The target is a response regulator receiver protein from Desulfovibrionaceae, and the chain shown may be just one domain of it.

Target sequence: MPRFLVVDDSSSARRFLQGILTPLGECDMAASGMEAVLSVARAMEDGWRYDAIFMDIMMPEVDGLTACRKIREMEAAAGLDFCDISRIVVISCLSDSGHVLDAQFESGADVYLTKPVEVGAVQEVLRNLGLSGEQLIGMDGEEF

The binder is a nanobody, with this starting sequence: EVQLVESGGGLVQAGGSLRLSCVASGITVSKRFLAWYRQPPGNERDWVATIVNDKTHYADSVKGRFTVSRDNAKNTLYLQMNSLEPEDTATYYCWDAPNDIWGQGTLVTVSS

A model of the two together, with the target as the first chain:
């Protein structure tokens, strides 16, 4: 039942995450930050929202951090609060841990993952967000 | 090309009413995520009201006094402003959220 958006300019990165996410819910794809913002806006215009957005931050033109800020702005303007906003998982290369912390605090992201992205890391994030298929019903992002 | 053109601003006495219009081209306003923002003189741009999929949302400072609506036939977004206060003095902008495009703005001055 969860709805996911995967945002990465690499088609192989998108397909990797799609393979993990599709068994758990519906998965949409965006190849750029602009496409991501448009997909989120379209969802709201159609009366629904993504449960989680996996956002690569290093993309041309509109980078992932800028896209996150725009998504948070739209959510705020739509009257969504903490319980209603999408969970944003930022994905980046681990070359400078200082940039990771800044991205999380400045962009409004919830979780950070480093490349190369591994199946187990994605599954753990999904478990912690309450979106894991292993606990299909009754999982609210809180294990206790 | 998306364009948004605001109009209807002007000078009004406190307690008065004013209706702003935002005529859109290059997009269809039906169900669209559209918003009004305002920029008071010398201050940052503040969110005022949003309409998306015919649901409306308002900043606490304008709730009950302002109403956002749209006319799909005229491809126009409206902001009805009632019980105006001097603190409502600002340049009002409409925003097309999906494209992140703003109109030129229309000035509203509320005198005491």
């Amino acid at each position: 039942m969860p709805r996911f958006l995967v945002v990465d300019d690499s088609s192989s990165a998108r397909r990797f995450l799609q393979g993990i996410l599709t068994p758990l819910g519906e998965c949409d794809m965006a190849a750029s930050g602009m496409e991501a913002v448009l997909s989120v806006a379209r969802a709201m215009e159609d009366g629904w929202r993504y449960d989680a957005i996996f956002m690569d931050i290093m993309m041309p033109e509109v980078d992932g951090l800028t896209a996150c800020r725009k998504i948070r702005e739209m959510e705020a303007a739509a009257g969504l609060d903490f319980c209603d906003i999408s969970r944003i998982v930022v994905i980046s290369c681990l070359s400078d841990s200082g940039h990771v912390l800044d991205a999380q605090f400045e962009s409004g992201a919830d979780v950070y993952l480093t490349k190369p992205v591994e199946v187990g890391a994605v599954q753990e994030v999904l478990r912690n967000l309450g979106l894991s298929g292993e606990q299909l019903i009754g999982m609210d992002g809180e294990e206790f | 090309e998306v364009q948004l053109v605001e109009s209807g601003g002007g000078l009004v006495q406190a307690g008065g009413s004013l209706r702003l219009s935002c005529v859109a081209s290059g997009i269809t306003v039906s169900k669209r995520f559209l918003a009004w923002y305002r920029q008071p003189p010398g201050n940052e741009r503040d969110w005022v009201a949003t309409i998306v999929n015919d649901k409306t949302h308002y900043a606490d400072s304008v709730k009950g006094r302002f109403t956002v609506s749209r006319d799909n036939a005229k491809n126009t977004l409206y902001l009805q402003m009632n019980s105006l206060e001097p603190e409502d003095t600002a340049t009002y902008y409409c925003w097309d959220a999906p494209n992140d495009i703003w109109g030129q703005g229309t000035l509203v001055t509320v005198s005491s």

The site is mostly helical, with nonpolar target residues such as Met44, Met74, Ala77 and Ala78 alongside charged Glu45, Lys70 and Glu73. Numbering runs sequentially along each chain, with no antibody scheme. Nothing here is measured in a lab: structures and outcomes alike are computed. Each mutant is built on the incumbent, the best design so far, and compared with it.

Is changing binder Thr50 to Arg and Asn99 to Ser favourable or unfavourable? Strongly unfavourable for predicted binding, and no reliable complex emerges. Thr50, in CDR2, rests on target Ala77 and hydrogen-bonds to its backbone, while Asn99, in CDR3, only grazes target Leu38. A long, charged arginine may not fit so close a contact, though either replacement could be responsible.

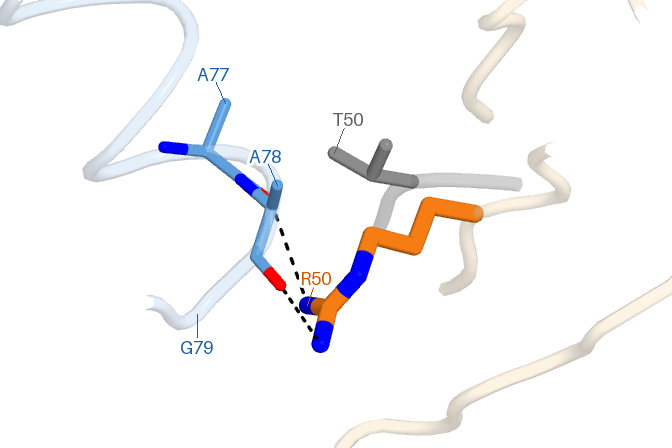
Binder Thr50 to Arg near target Ala77, Ala78 and Gly79, with the old side chain gray, the new one orange and target residues blue. Dashes in these pictures mark polar contacts in a single prediction; a bond that most other predictions lack is treated as absent in the text.

In which direction do binder Arg32 to Pro and Thr50 to Tyr push binding? Sharply downward, in the prediction, with no trustworthy placement. Arg32 only brushes target Glu45, but proline could distort its loop, CDR1. Tyrosine brings a large ring where a short side chain meets target Ala77.

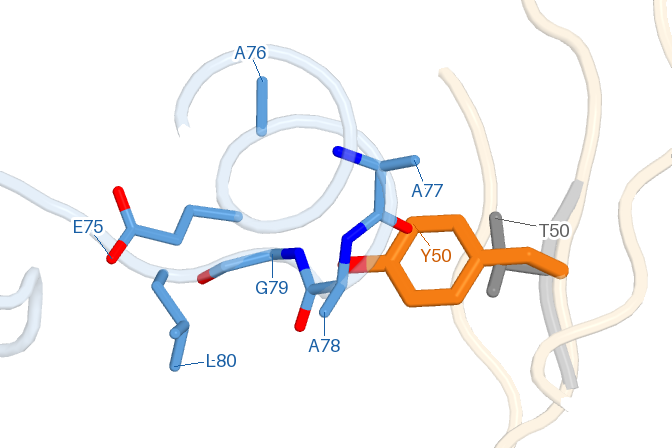
Binder Thr50 to Tyr near target Ala77 and Ala78, overlaid on the earlier pose.

Is the mutant with binder Arg32 to Ala and Thr50 to Leu an upgrade or a downgrade? A large predicted downgrade, with no convincing complex. Alanine removes a charge near target Glu45. Leucine adds bulk and lacks a hydroxyl to offer the backbone of target Ala77, so size and polarity may both matter at binder position 50.

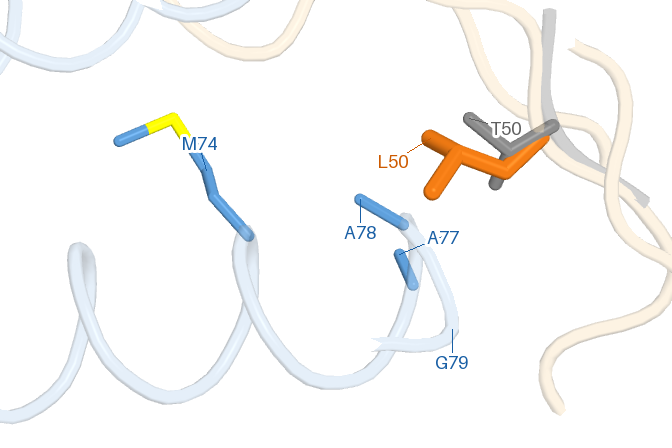
Binder Thr50 to Leu near target Met74, Ala77 and Ala78, overlaid on the earlier pose.

Should binder Val52 to Leu and Asn53 to Arg go into affinity maturation? No; they are predicted to undermine binding badly. Leu52 keeps valine's packing against target Met44 and Glu45. Arg53 touches target Glu45 as asparagine does, adds a hydrogen bond to its backbone and reaches target Gly47. Binder Arg32 even gains a salt bridge to target Glu45. These contacts do not explain the decline.

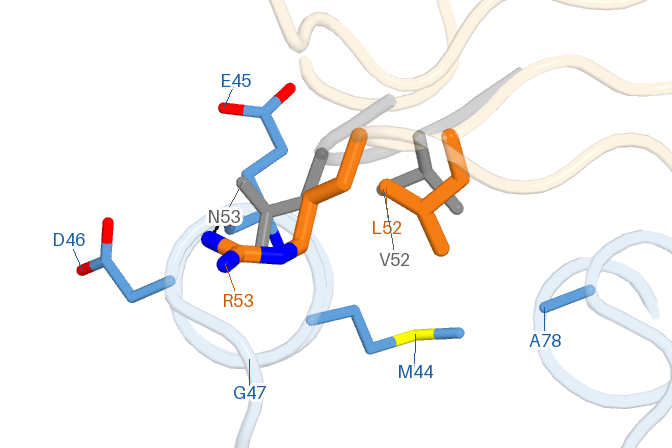
Binder Val52 to Leu and Asn53 to Arg near target Met44, Glu45 and Gly47.

What would you anticipate from binder Arg32 to Leu and Asn53 to Asp? A steep decline in predicted binding, with the docking left uncertain. Both original residues lie by target Glu45, Asn53 packing against it. Removing a positive charge and adding a negative one beside a glutamate plausibly creates repulsion.

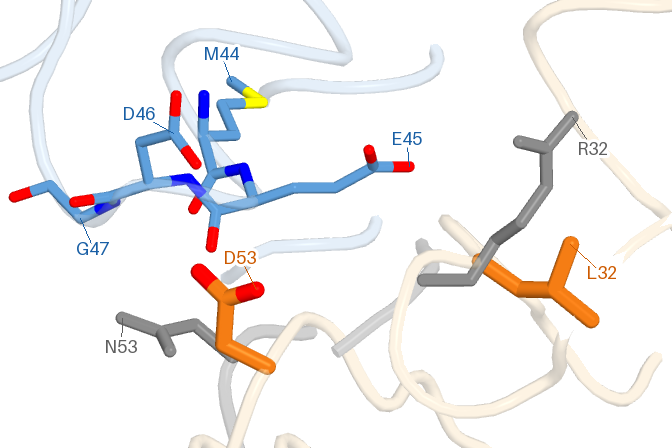
Binder Arg32 to Leu and Asn53 to Asp near target Glu45 and Asp46, overlaid on the earlier pose.

Would the mutant with binder Thr50 to Ser and Asp100 to Tyr outcompete the incumbent? Yes, it is predicted to, and it becomes the new incumbent. Ser50 keeps the hydrogen bond to the backbone of target Ala77 but sheds the packing. In CDR3, Tyr100 gives up aspartate's salt bridge with target Lys70, yet still lies against that lysine, reaches target Val37 and hydrogen-bonds to target Glu73.

Binder Tyr37, in the framework, now packs on target Glu73, while binder Asn53 and Ala97 loosen from target Glu45 and Met74, respectively. The ring's wider coverage may outweigh the lost charge pair, but the two replacements share the credit.

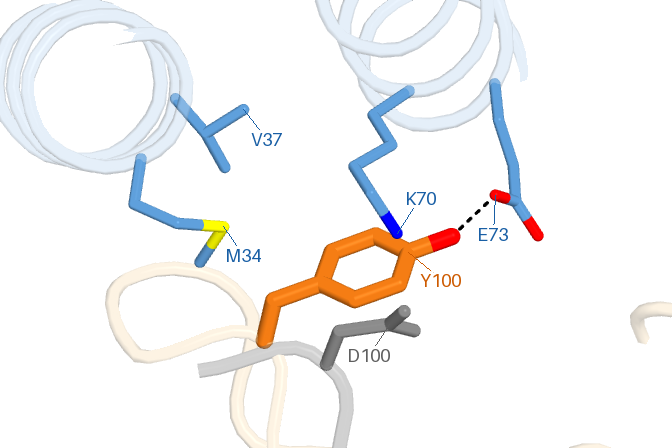
Binder Asp100 to Tyr near target Val37, Lys70 and Glu73.

Are binder Lys31 to Arg and Ala97 to Asp favourable or unfavourable? Very unfavourable, as modelled, and the nanobody finds no clear position. The first replacement keeps a positive charge near target Glu45. The second puts a carboxylate where alanine skims target Val37, Ala41 and Met74, a nonpolar patch likely to suit it poorly.

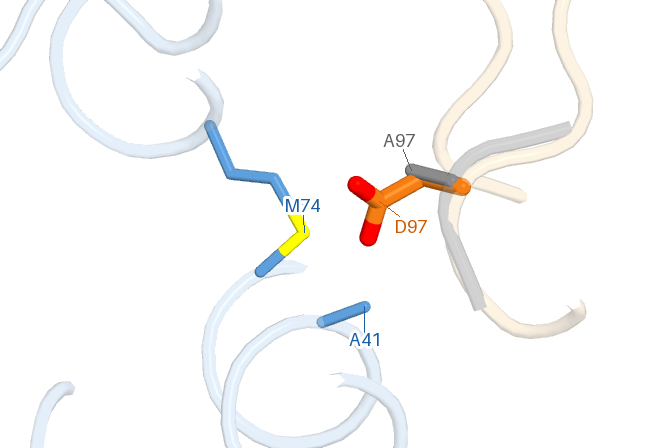
Binder Ala97 to Asp near target Ala41 and Met74, overlaid on the earlier pose.

Which way do binder Arg32 to Lys and Asn53 to Asp move binding? Far downward, by prediction, leaving no dependable complex. Both original residues touch target Glu45 only lightly. Lysine preserves the positive charge, so the new aspartate may be the difficulty, although arginine could have a role that lysine cannot fill.

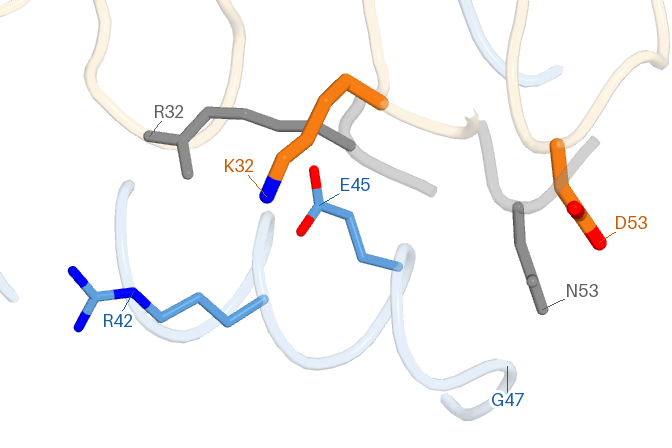
Binder Arg32 to Lys and Asn53 to Asp near target Arg42, Glu45 and Gly47.

Should we consider binder Pro98 to Trp with Asn99 to Leu an upgrade or a downgrade? A major predicted downgrade, with no firm placement. Pro98 sits against target Ala41, and Asn99 now grazes target Met34. Proline is compact and restricts the backbone, so tryptophan could both crowd the helix and loosen CDR3.

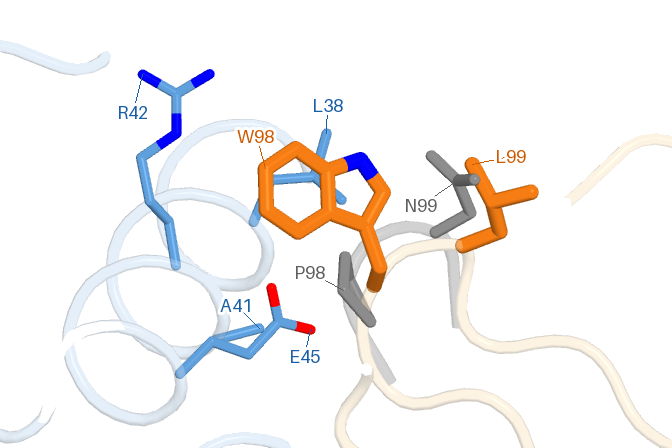
Binder Pro98 to Trp and Asn99 to Leu near target Leu38, Ala41 and Arg42.

Do binder Asn53 to Leu and Pro98 to Asp belong in the next round? No; predicted binding suffers greatly, and the arrangement is uncertain. Leucine replaces a polar group at the edge of target Glu45 and Gly47. Aspartate sets a charge against nonpolar target Ala41 and, like tryptophan, gives up proline's rigidity, which may be what this position needs.

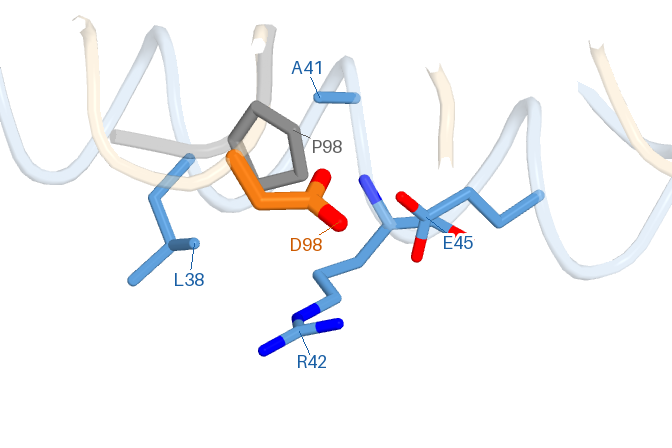
Binder Pro98 to Asp near target Ala41 and Glu45, overlaid on the earlier pose.

If you tried binder Arg32 to Gly and Tyr100 to Lys, what would you expect? A large computed decline, with no credible complex. Glycine removes the side chain near target Glu45. Lysine might pair with target Glu73, but it discards the ring lying on target Val37 and Lys70 and could repel the latter.

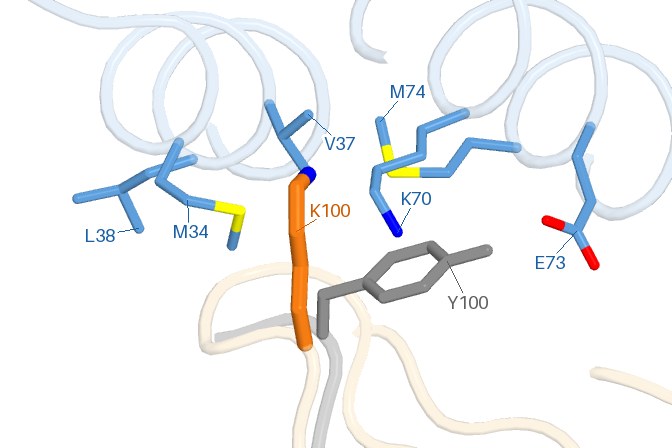
Binder Tyr100 to Lys near target Val37, Lys70 and Glu73, overlaid on the earlier pose.

Would binder Ser50 to Lys with Val52 to Leu beat the incumbent? No, it is predicted to lose by far, without a settled binding position. Lysine replaces the short hydrogen-bonding link to target Ala77, and leucine enlarges a residue already packed against target Met44, Glu45 and Ala78. Crowding is plausible at either place.

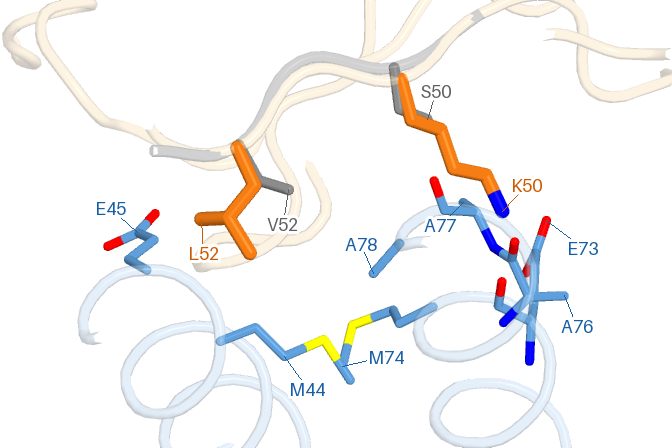
Binder Ser50 to Lys and Val52 to Leu near target Met44, Ala77 and Ala78, overlaid on the earlier pose.

Is pairing binder Pro98 to Phe with Tyr100 to Trp favourable or unfavourable? Highly unfavourable in the prediction, which offers no reliable docking. Phenylalanine puts bulk where proline meets target Ala41, and tryptophan removes the hydroxyl that can bond to target Glu73. Earlier losses with Pro98 replaced cast suspicion on the phenylalanine, without isolating it.

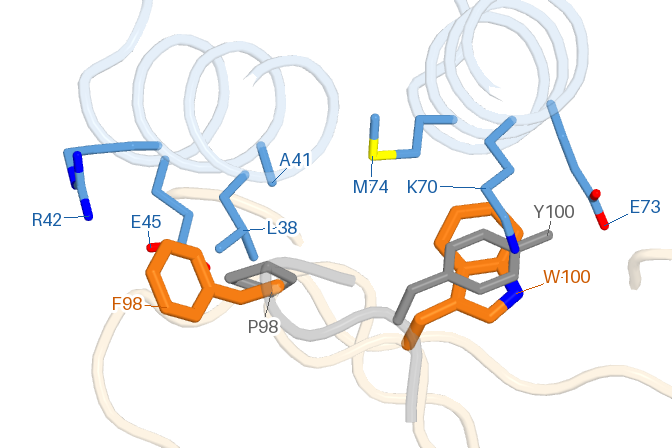
Binder Pro98 to Phe and Tyr100 to Trp near target Ala41, Lys70, Glu73 and Met74.

Where do binder His57 to Met and Tyr100 to Asp take binding? A long way down, as computed. Met57, in CDR2, still touches target Gly79 but loses histidine's packing and backbone hydrogen bond at target Ala78. Asp100 restores the salt bridge with target Lys70 while giving up target Val37 and Glu73. Binder Tyr37 also loses its hold on target Glu73. Binder Ala97 regains target Met74, which apparently cannot offset so many losses.

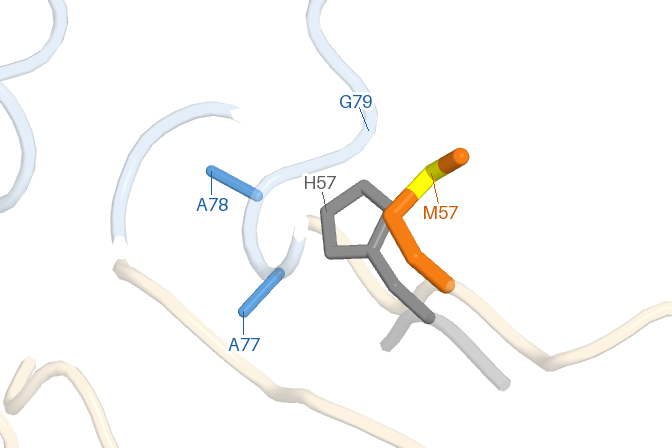
Binder His57 to Met near target Ala77, Ala78 and Gly79.

Does binder Ser50 to Thr with Tyr100 to Phe count as an upgrade or a downgrade? A severe predicted downgrade. Thr50 keeps the hydrogen bond and regains packing at target Ala77. Phe100 covers target Val37, Lys70, Glu73 and Met74, and binder Asn53 and Ala97 recover their packing. However, binder His57 slips off target Gly79, and both binder Tyr37 and position 100 lose their hydrogen bonds to target Glu73. Covering that carboxylate without a polar partner may be costly.

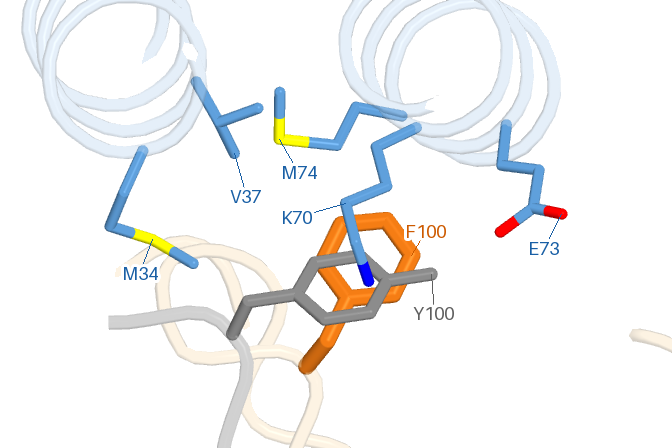
Binder Tyr100 to Phe near target Val37, Lys70, Glu73 and Met74.

Should binder Phe33 to Trp and Tyr100 to Phe go forward? No; they are predicted to weaken binding greatly, and no clear complex forms. Phe33, in CDR1, nestles among target Met44, Glu45, Met74, Ala77 and Ala78, with a backbone hydrogen bond to that glutamate. Tryptophan may overfill the space, while Phe100 again offers target Glu73 no hydrogen bond.

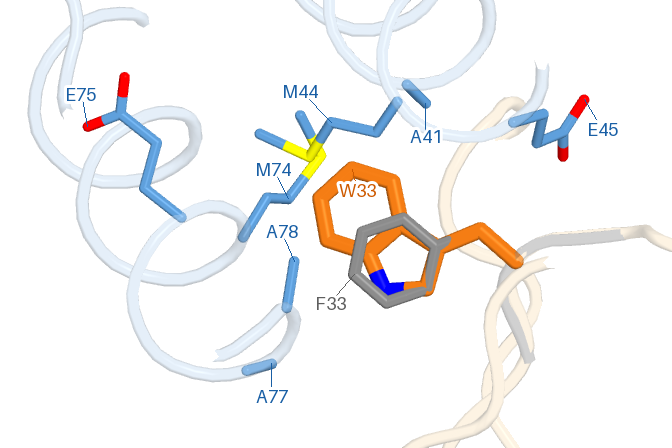
Binder Phe33 to Trp near target Met44, Glu45, Met74 and Ala77, overlaid on the earlier pose.

What would you anticipate from binder Asn99 to Val and Tyr100 to Trp? An improvement in predicted binding, making this mutant the incumbent. Val99 only grazes target Met34, as asparagine does. Trp100 loses tyrosine's hydrogen bond but spreads over target Val37, Lys70, Glu73 and Met74, while binder Asn53 and Ala97 regain their packing.

Phe100 reaches the same target residues, but here binder Tyr37 keeps its hydrogen bond to target Glu73, which may be the difference. Valine could also help shape the loop, so neither replacement earns sole credit. The result does strengthen the suspicion that Phe98 spoils the earlier Trp100 mutant.

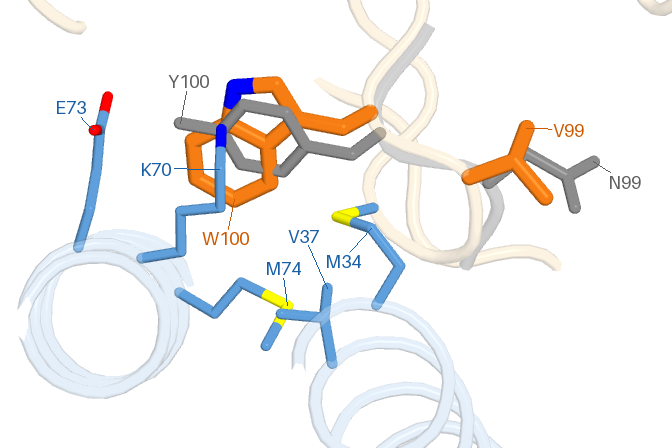
Binder Asn99 to Val and Tyr100 to Trp near target Met34, Val37, Lys70, Glu73 and Met74.

Would the mutant with binder Arg32 to Val and Trp100 to Phe outcompete the incumbent? No, it is predicted to fall far behind, with no dependable placement. Valine removes the charge near target Glu45, and phenylalanine offers a smaller ring to target Val37, Lys70, Glu73 and Met74. Either change could be to blame.

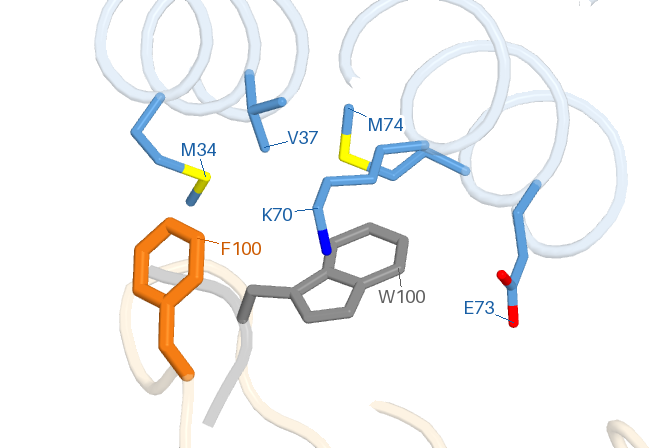
Binder Trp100 to Phe near target Val37, Lys70, Glu73 and Met74, overlaid on the earlier pose.

The best design overall carries Thr50 to Ser, Asn99 to Val and Asp100 to Trp. It is predicted to bind far better than the start, and its interface is modelled with confidence.

Final sequence: EVQLVESGGGLVQAGGSLRLSCVASGITVSKRFLAWYRQPPGNERDWVASIVNDKTHYADSVKGRFTVSRDNAKNTLYLQMNSLEPEDTATYYCWDAPVWIWGQGTLVTVSS

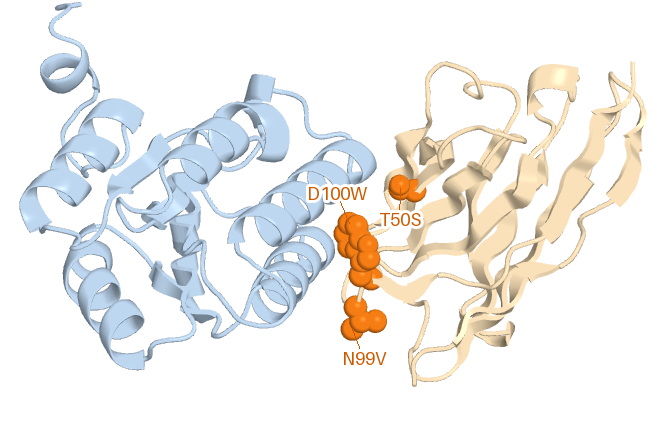
The whole final complex, with the target pale blue, the binder pale orange and side chains that differ from the start as orange spheres.

The predictions favor a binder that covers the nonpolar helical surface while supplying a few well-placed hydrogen bonds. Binder Phe33 fills the centre, with Val52 on target Met44, Glu45 and Ala78, Trp47 on target Ala77, Trp95 and Ala97 on target Met74, and Pro98 on target Ala41. Binder position 100 does best with tryptophan, alongside Val99, and tyrosine also features in an improvement. The hydrogen bonds to preserve run from a small hydroxyl residue at binder position 50 to the backbone of target Ala77, from binder His57 to the backbone of target Ala78, and from binder Tyr37 to target Glu73.

Because every mutant carries paired replacements, the warnings are inferences. The predictions argue against added bulk at binder positions 33, 50, 52 and 98, acids at 53, 97 and 98, and phenylalanine or a charge at 100. They also favor keeping binder Arg32 and Asn53 beside target Glu45: their contacts are modest, yet every mutant that replaces either is predicted to bind far worse.